Side-chain swaps in a minibinder against cytosine deaminase

The target was cytosine deaminase from Dikarya, with this sequence: MPFDDTKGLQIAIEEAITGRDEGGVPIGGCLVDEDGKVLGRGHNMRIQKGSATLHGEISTLENAGRLKGNVYKSCTMYTTLSPCDMCTGAIIMYGIKRVVMGENDTFVGGEDYLRQRGVEVINMDNQQCKDLMAQFIKEKPEEWNEDIGTE

The starting minibinder had this sequence: MTFIEQAEEVERSVAGADAEAVEAASRLISYAARQARRRGPFSDDELAMYIVAFLALFQRWYVLQGLGTAEELPPDYTPEEREIIARLRAER

Predicted starting complex, target first:
């Protein structure tokens, strides 16, 4: 049986919730290989570490560690929100061929470019992912504006 | 500034940048791209320079994290993108 995308997204949601509970931006991710093994998981660390670069996907890749280059080419990246530009760059440069996102109502990043490069991009339109972001934006609009570069 | 000019500035600013500067550049290009796309789809030139910006951002991040050197992770451009980039750089 192929790995269930609902399970992959649920892991990313768990990371988003952990990030929220730490006071951070509730965006999570996980990287799963073709056999269903979770190679890494993580969440946005902007607030927690003062990190300019640790978005959910980037944190996930860092936590997975240094893998052999061919491993990435059979992986799925799960993320609770449409991937930003730097994360899109990471997906392309590592050769990750499949991305499953929770939602793109809150933010639309590089998903169209990923599709143009032949990356399979699936939006699960997940309400929990949307609710997590909506609550964060309501509570901390200035933090969200900084994360997306409006300030 | 045009979107292409903003993307060129991002590419230049990431050379030697620290993590805070990379994040600032990432937020700037993301915002610039969203505003430009409200006017309509990117032209081929705009898309190529957008690609230049976010590949440069990730490559610099890769170096800052101690994962390797820039030479180990060169930007991955399509042949069409390479032609556009070369033309735009020659026009400067």
């Amino acid at each position: 049986m192929p790995f269930d995308d609902t399970k992959g997204l649920q892991i990313a949601i768990e990371e988003a919730i952990t990030g929220r509970d730490e006071g951070g931006v509730p965006i999570g991710g996980c990287l799963v290989d073709e056999d269903g093994k979770v190679l890494g998981r993580g969440h946005n660390m902007r607030i927690q570490k003062g990190s300019a670069t640790l978005h959910g996907e980037i944190s996930t890749l860092e936590n997975a560690g240094r893998l052999k280059g061919n491993v990435y080419k059979s992986c799925t990246m799960y993320t609770t929100l449409s991937p930003c530009d730097m994360c899109t760059g990471a997906i392309i440069m590592y050769g990750i061929k499949r991305v499953v996102m929770g939602e793109n109502d809150t933010f639309v990043g590089g998903e169209d470019y990923l599709r143009q490069r032949g990356v399979e991009v699936i939006n699960m339109d997940n309400q929990q992912c949307k609710d997590l972001m909506a609550q964060f934006i309501k509570e901390k609009p200035e933090e969200w504006n900084e994360d997306i570069g409006t300030e | 500034m045009t979107f292409i000019e903003q993307a060129e500035e991002v590419e230049r600013s990431v050379a030697g940048a620290d993590a805070e500067a990379v994040e600032a550049a990432s937020r700037l290009i993301s915002y610039a791209a969203r505003q430009a796309r409200r006017r309509g789809p990117f032209s081929d030139d705009e898309l190529a320079m957008y690609i230049v910006a976010f590949l440069a951002l990730f490559q610099r991040w890769y170096v800052l994290q101690g994962l390797g050197t820039a030479e180990e992770l060169p930007p991955d451009y399509t042949p069409e993108e390479r032609e556009i980039i070369a033309r735009l750089r020659a026009e400067r």

Nothing here was measured in an experiment; the structures and binding effects alike are computational predictions.

What S26Y+R34Q did, basically, was boost predicted binding. Both swaps lay in the binder's second helix. Ser26 had only grazed the target's Asp85, whereas Tyr26 rested against its Met86. Gln34 gave up the hydrogen bond from Arg34 to the backbone of target Ile148, while the binder's nearby Arg37 gained a salt bridge to Asp85. Neither swap could be credited alone, and the double mutant became the parent sequence.

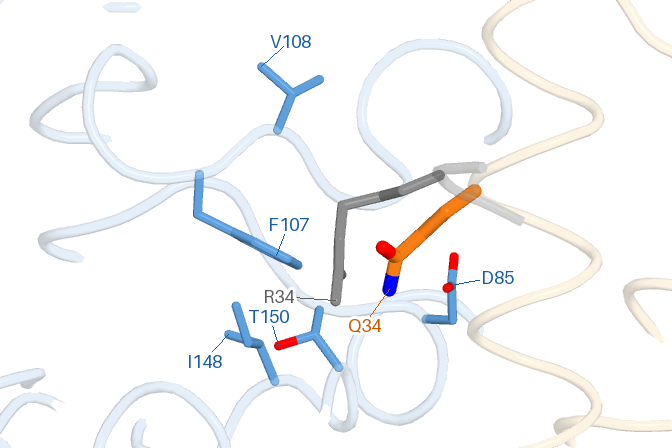
R34Q, with the old side chain in gray, the new one in orange, and target residues including Asp85, Ile148 and Thr150 in blue. In every panel, a dashed line is a polar contact in that particular model; the description keeps to bonds found in a majority of the models.

Once R27A+W61S was introduced, the binder was predicted to hold the target far more loosely, and the pair was dropped. In the parent sequence, Arg27 had hydrogen-bonded to the backbone of target Glu146. Trp61, in the third helix, had hydrogen-bonded to target Thr53 and covered Leu54 and Ile58. The mutant could not be placed reliably, but such small replacements probably could not reach those partners.

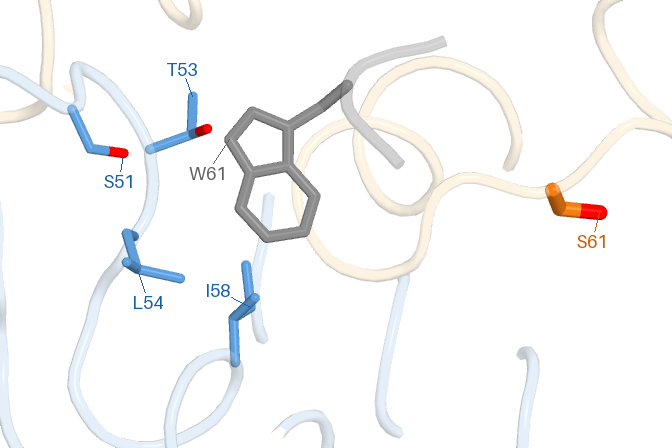
W61S overlaid on the parent's pose, near target Thr53, Leu54 and Ile58.

R27N+Y50I left the design a far weaker binder in the predictions, with no dependable binding geometry. Tyr50, in the binder's third helix, had lain against target Asp85, Thr88 and Tyr113 and hydrogen-bonded to Asp85. Isoleucine has neither the ring nor the hydroxyl for that job, though losing Arg27 may also have mattered.

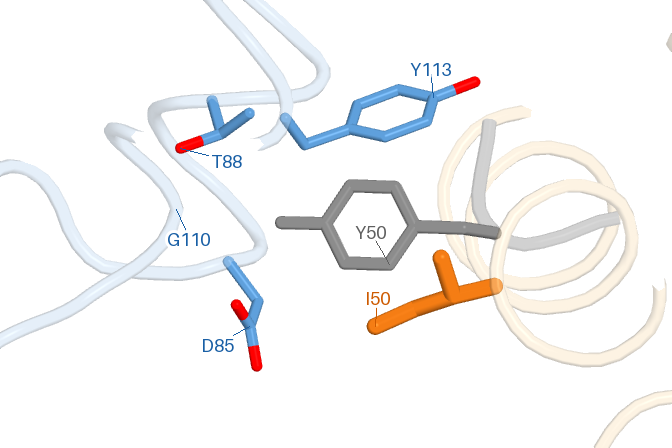
Y50I beside target Asp85, Thr88, Gly110 and Tyr113.

The computed verdict on F42R was strongly affinity-reducing. The binder's Phe42, in a loop, had leaned on target Tyr113. A charged arginine may have been a poor substitute in that aromatic pairing, although the modelled complex was too uncertain to show it.

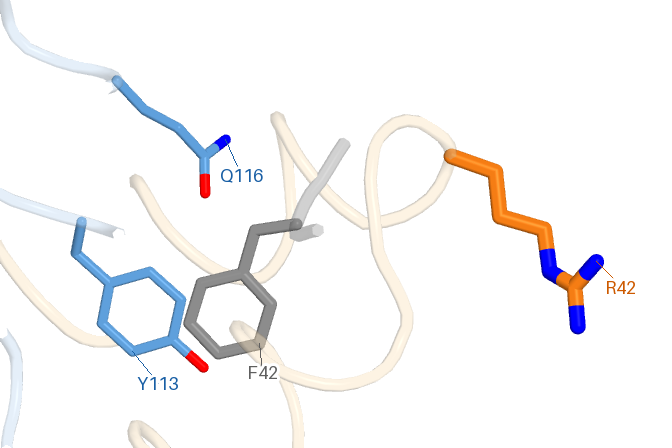
F42R overlaid on the parent's pose, near target Tyr113 and Gln116.

In the A33I+Y50K mutant, the predicted bond with the target was much weaker than in the parent sequence, and no clear docking emerged. The binder's Ala33 had just brushed target Asp85, so isoleucine may have crowded that spot. Lysine could in principle pair with Asp85, but it lacks the flat ring that Tyr50 had set against the target.

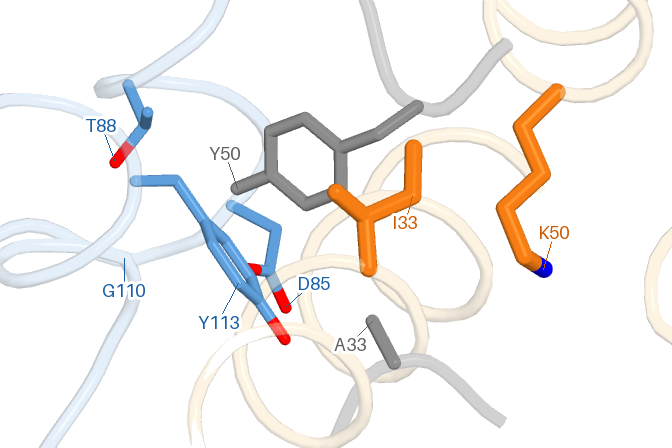
A33I+Y50K overlaid on the parent's pose, with target Asp85, Thr88 and Tyr113.

What S30R+P74A did was reduce predicted binding. The binder's Ser30 had hydrogen-bonded to target Asp85. The longer Arg30 bonded instead to the target's His55 and Asp147 backbone, but came close to its Arg46, where repulsion between like charges may have outweighed the gains. The loop swap to Ala74 added only a faint touch on target Met93, and its share in the outcome was unclear. The parent sequence stayed.

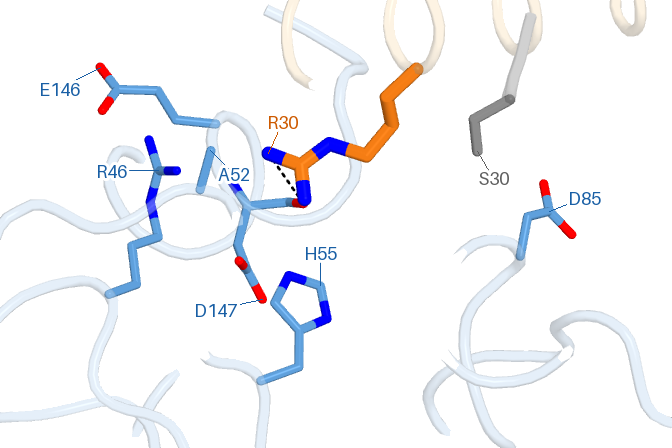
S30R among target Arg46, His55, Asp85 and Asp147.

Once I51G was introduced, the modelled binder held the target far more tightly. Ile51, in the third helix, had pressed against target Ile92, while glycine hardly reached Tyr113. Elsewhere, the binder's Tyr31 met target Gly149, its Gln34 met target Phe107, and its Arg37 formed a salt bridge with target Asp112. Removing bulk plausibly let the helices settle into a better fit. This mutant became the parent sequence.

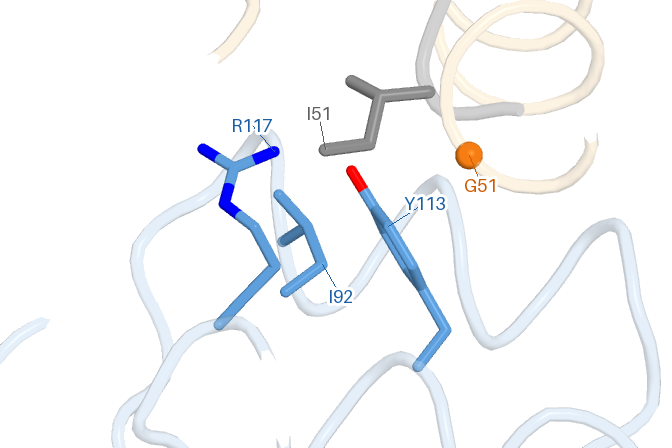
I51G next to target Ile92, Tyr113 and Arg117.

Y26S+F54V+L67K left the design a stronger predicted binder. Restoring Ser26 gave up the contact with target Met86, which the binder's Trp61 now touched, and Val54 sat against target Asp85 as Phe54 had. In a binder loop, Lys67 kept the backbone hydrogen bond to target Arg66 and added a salt bridge to Glu62, something leucine cannot make. That charge pair was a plausible contributor, but no mutant isolated it. All three swaps were carried forward.

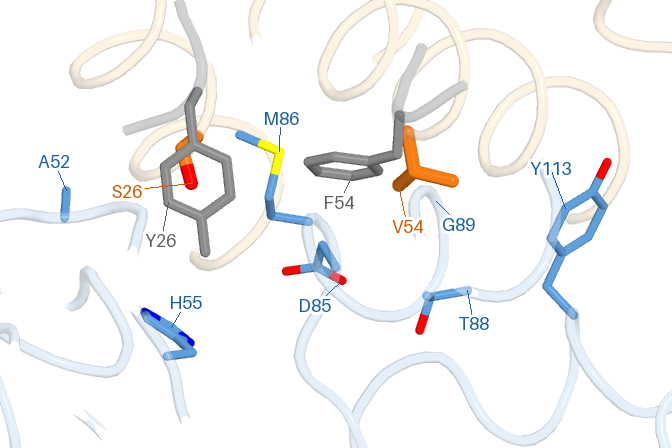
Y26S+F54V with target residues including Asp85, Met86 and Tyr113.

For F42H+F58R, the prediction was a steep loss of affinity, without a trustworthy bound arrangement. The binder's Phe42 was by now only skimming target Asp112, but Phe58, in the third helix, had nestled among target Met86, Gly89, Ala90, Met93 and Tyr94. Burying a charge in that largely nonpolar patch was probably costly, though His42 could have contributed.

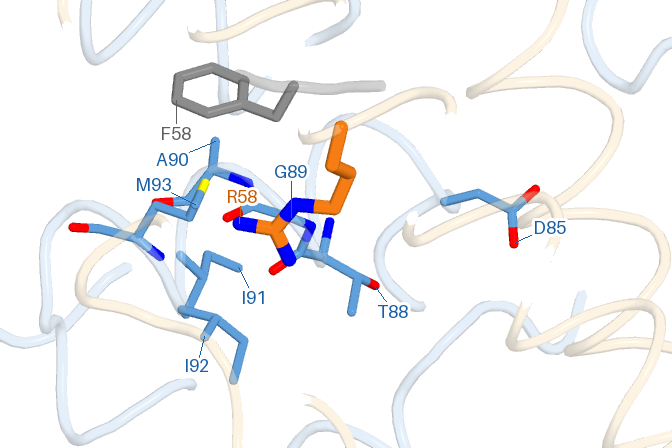
F58R overlaid on the parent's pose, near target Gly89, Ala90 and Met93.

In the G51W mutant, the computed bond with the target was far weaker than in the parent sequence. Tryptophan touched target Thr88, Ile92, Tyr113 and Arg117, where glycine had touched almost nothing. Yet the binder's Gln34 lost a hydrogen bond to the backbone of target Ile148, and its Arg37 switched from target Asp112 to Asp85. With glycine outperforming both isoleucine and tryptophan, bulk here seemed to push the rest of the interface out of position.

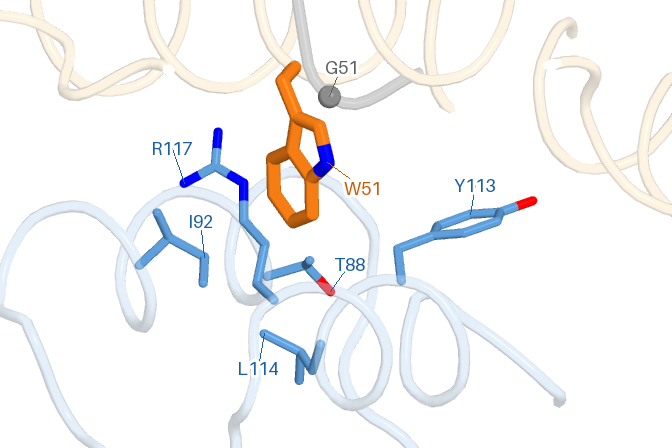
G51W among target Thr88, Ile92, Tyr113 and Arg117.

What Y77P did, basically, was cut predicted binding sharply. Tyr77, in a binder loop, had made only glancing contact with target Tyr113 and Arg117, and proline made no lasting contact, so the local change explained little. Proline's rigid backbone may have reshaped the loop and shifted the binder, whose Ser30 and Gln34 both lost hydrogen bonds to the backbone of target Ile148.

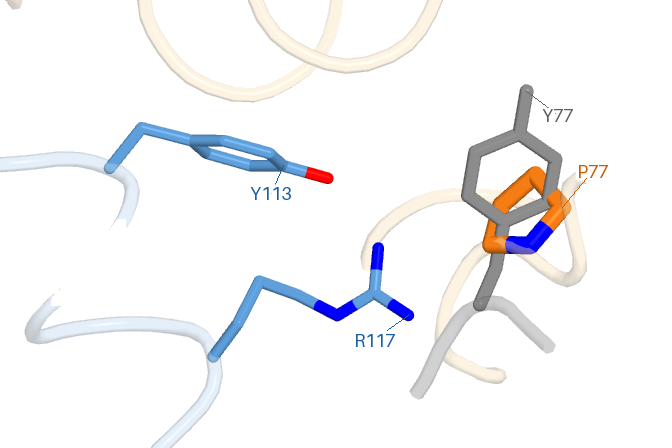
Y77P beside target Tyr113 and Arg117.

With R27V+Q59L in place, the binder was expected to hold the target much more loosely, and its position became uncertain. Its Arg27 had rested on target Gly149, and its Gln59 on target Met93. Leucine would seem compatible with methionine, so the contacts offered no clear explanation. Every replacement of Arg27 had fared badly, but always alongside another swap.

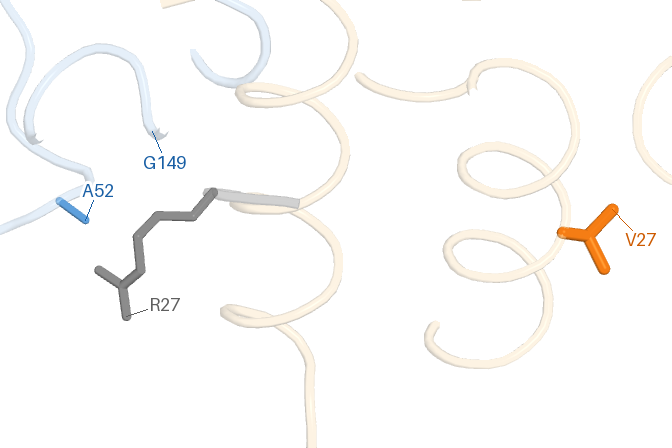
R27V overlaid on the parent's pose, near target Ala52 and Gly149.

E81W left the design a much weaker binder by prediction, with no convincing placement on the target. Glu81, in the binder's fourth helix, had formed a salt bridge with target Arg117, hydrogen-bonded to Tyr113 and touched Gln116. A bulky, neutral tryptophan cannot reproduce a carboxylate's bonds, which likely accounted for the loss.

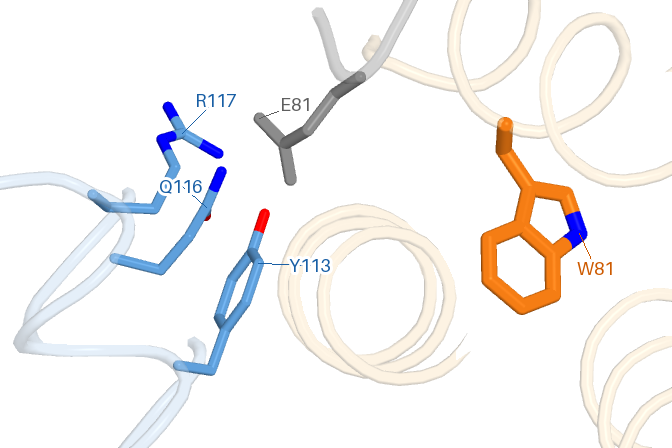
E81W overlaid on the parent's pose, with target Tyr113, Gln116 and Arg117.

The computed verdict on E72D was roughly affinity-neutral, and the parent sequence was kept. The shorter aspartate lost the salt bridge from the binder's loop to target Arg66, and the binder's Lys67 lost its backbone hydrogen bond to the same residue. Those links apparently added little, as is common for polar contacts exposed to water.

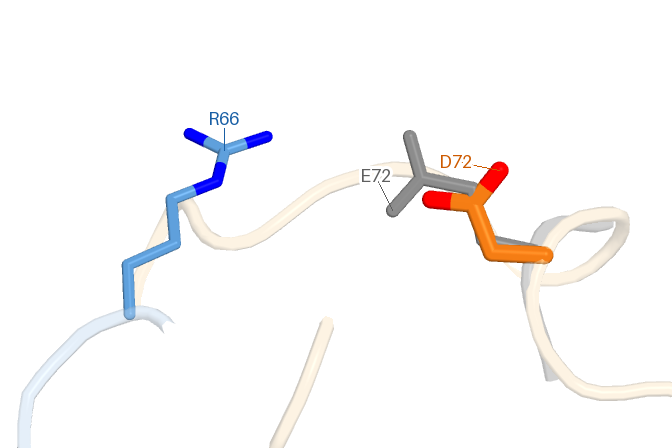
E72D beside target Arg66.

In the W61T+P75D mutant, the predicted bond was far weaker than in the parent sequence, and the complex could not be modelled with confidence. The binder's Trp61 had spanned target Thr53, Ile58 and Met86, a reach that threonine lacks. Its loop residue Pro75 had touched target Met93 and bonded through its backbone to Arg117. Aspartate may have loosened that loop or put a charge against a greasy surface, so either swap could have been responsible.

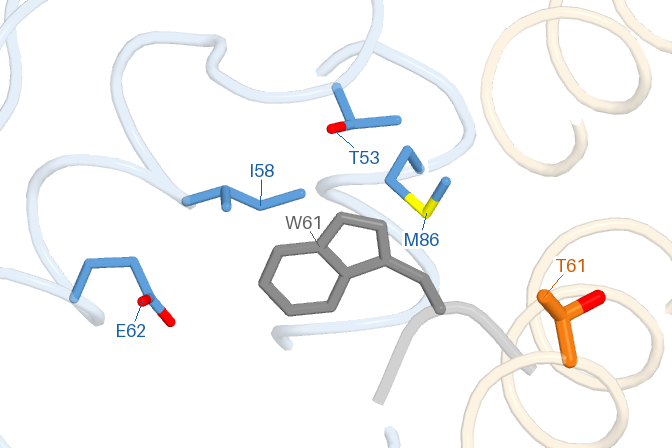
W61T overlaid on the parent's pose, near target Thr53, Ile58 and Met86.

The best design overall carried R34Q+I51G+F54V+L67K and was predicted to bind far better than the start, with a confidently modelled interface. Its sequence was: MTFIEQAEEVERSVAGADAEAVEAASRLISYAAQQARRRGPFSDDELAMYGVAVLALFQRWYVLQGKGTAEELPPDYTPEEREIIARLRAER

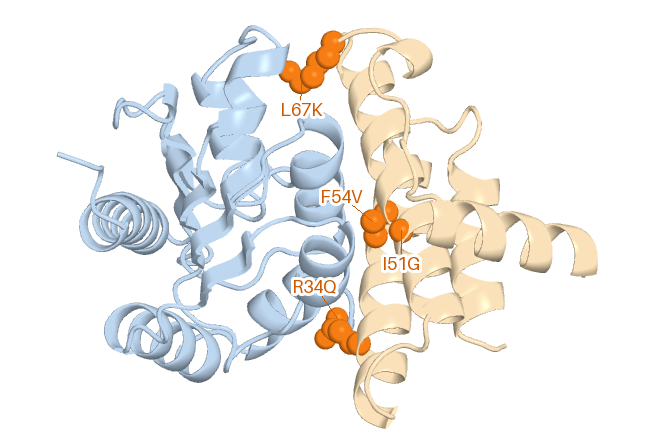
The whole final complex, with the target in pale blue, the binder in pale orange, and side chains that differ from the start as orange spheres.

Against this target, the predictions favored a binder whose third helix laid aromatic side chains on the surface: Phe58 on the nonpolar patch around target Met86 and Met93, Trp61 at target Thr53 and Ile58, and Tyr50 bonding to target Asp85. The evidence for each came from paired swaps. Single swaps spoke more directly, favoring tiny glycine at binder position 51 and an acidic Glu81 facing target Arg117 and Tyr113. Around that core, the best design set Gln34 against the backbone of target Ile148, Arg37 against target Asp112 and Lys67 against target Glu62, while the salt bridge from its Glu72 appeared dispensable.

The predictions disfavored bulk at binder position 51, proline at 77 and arginine at 42. Less directly, they argued against a charge at 58, arginine at 30 near the target's Arg46, and removing the binder's Arg27. Overall, they favored side chains that let the whole interface fit, even when a larger one would have touched more of the target.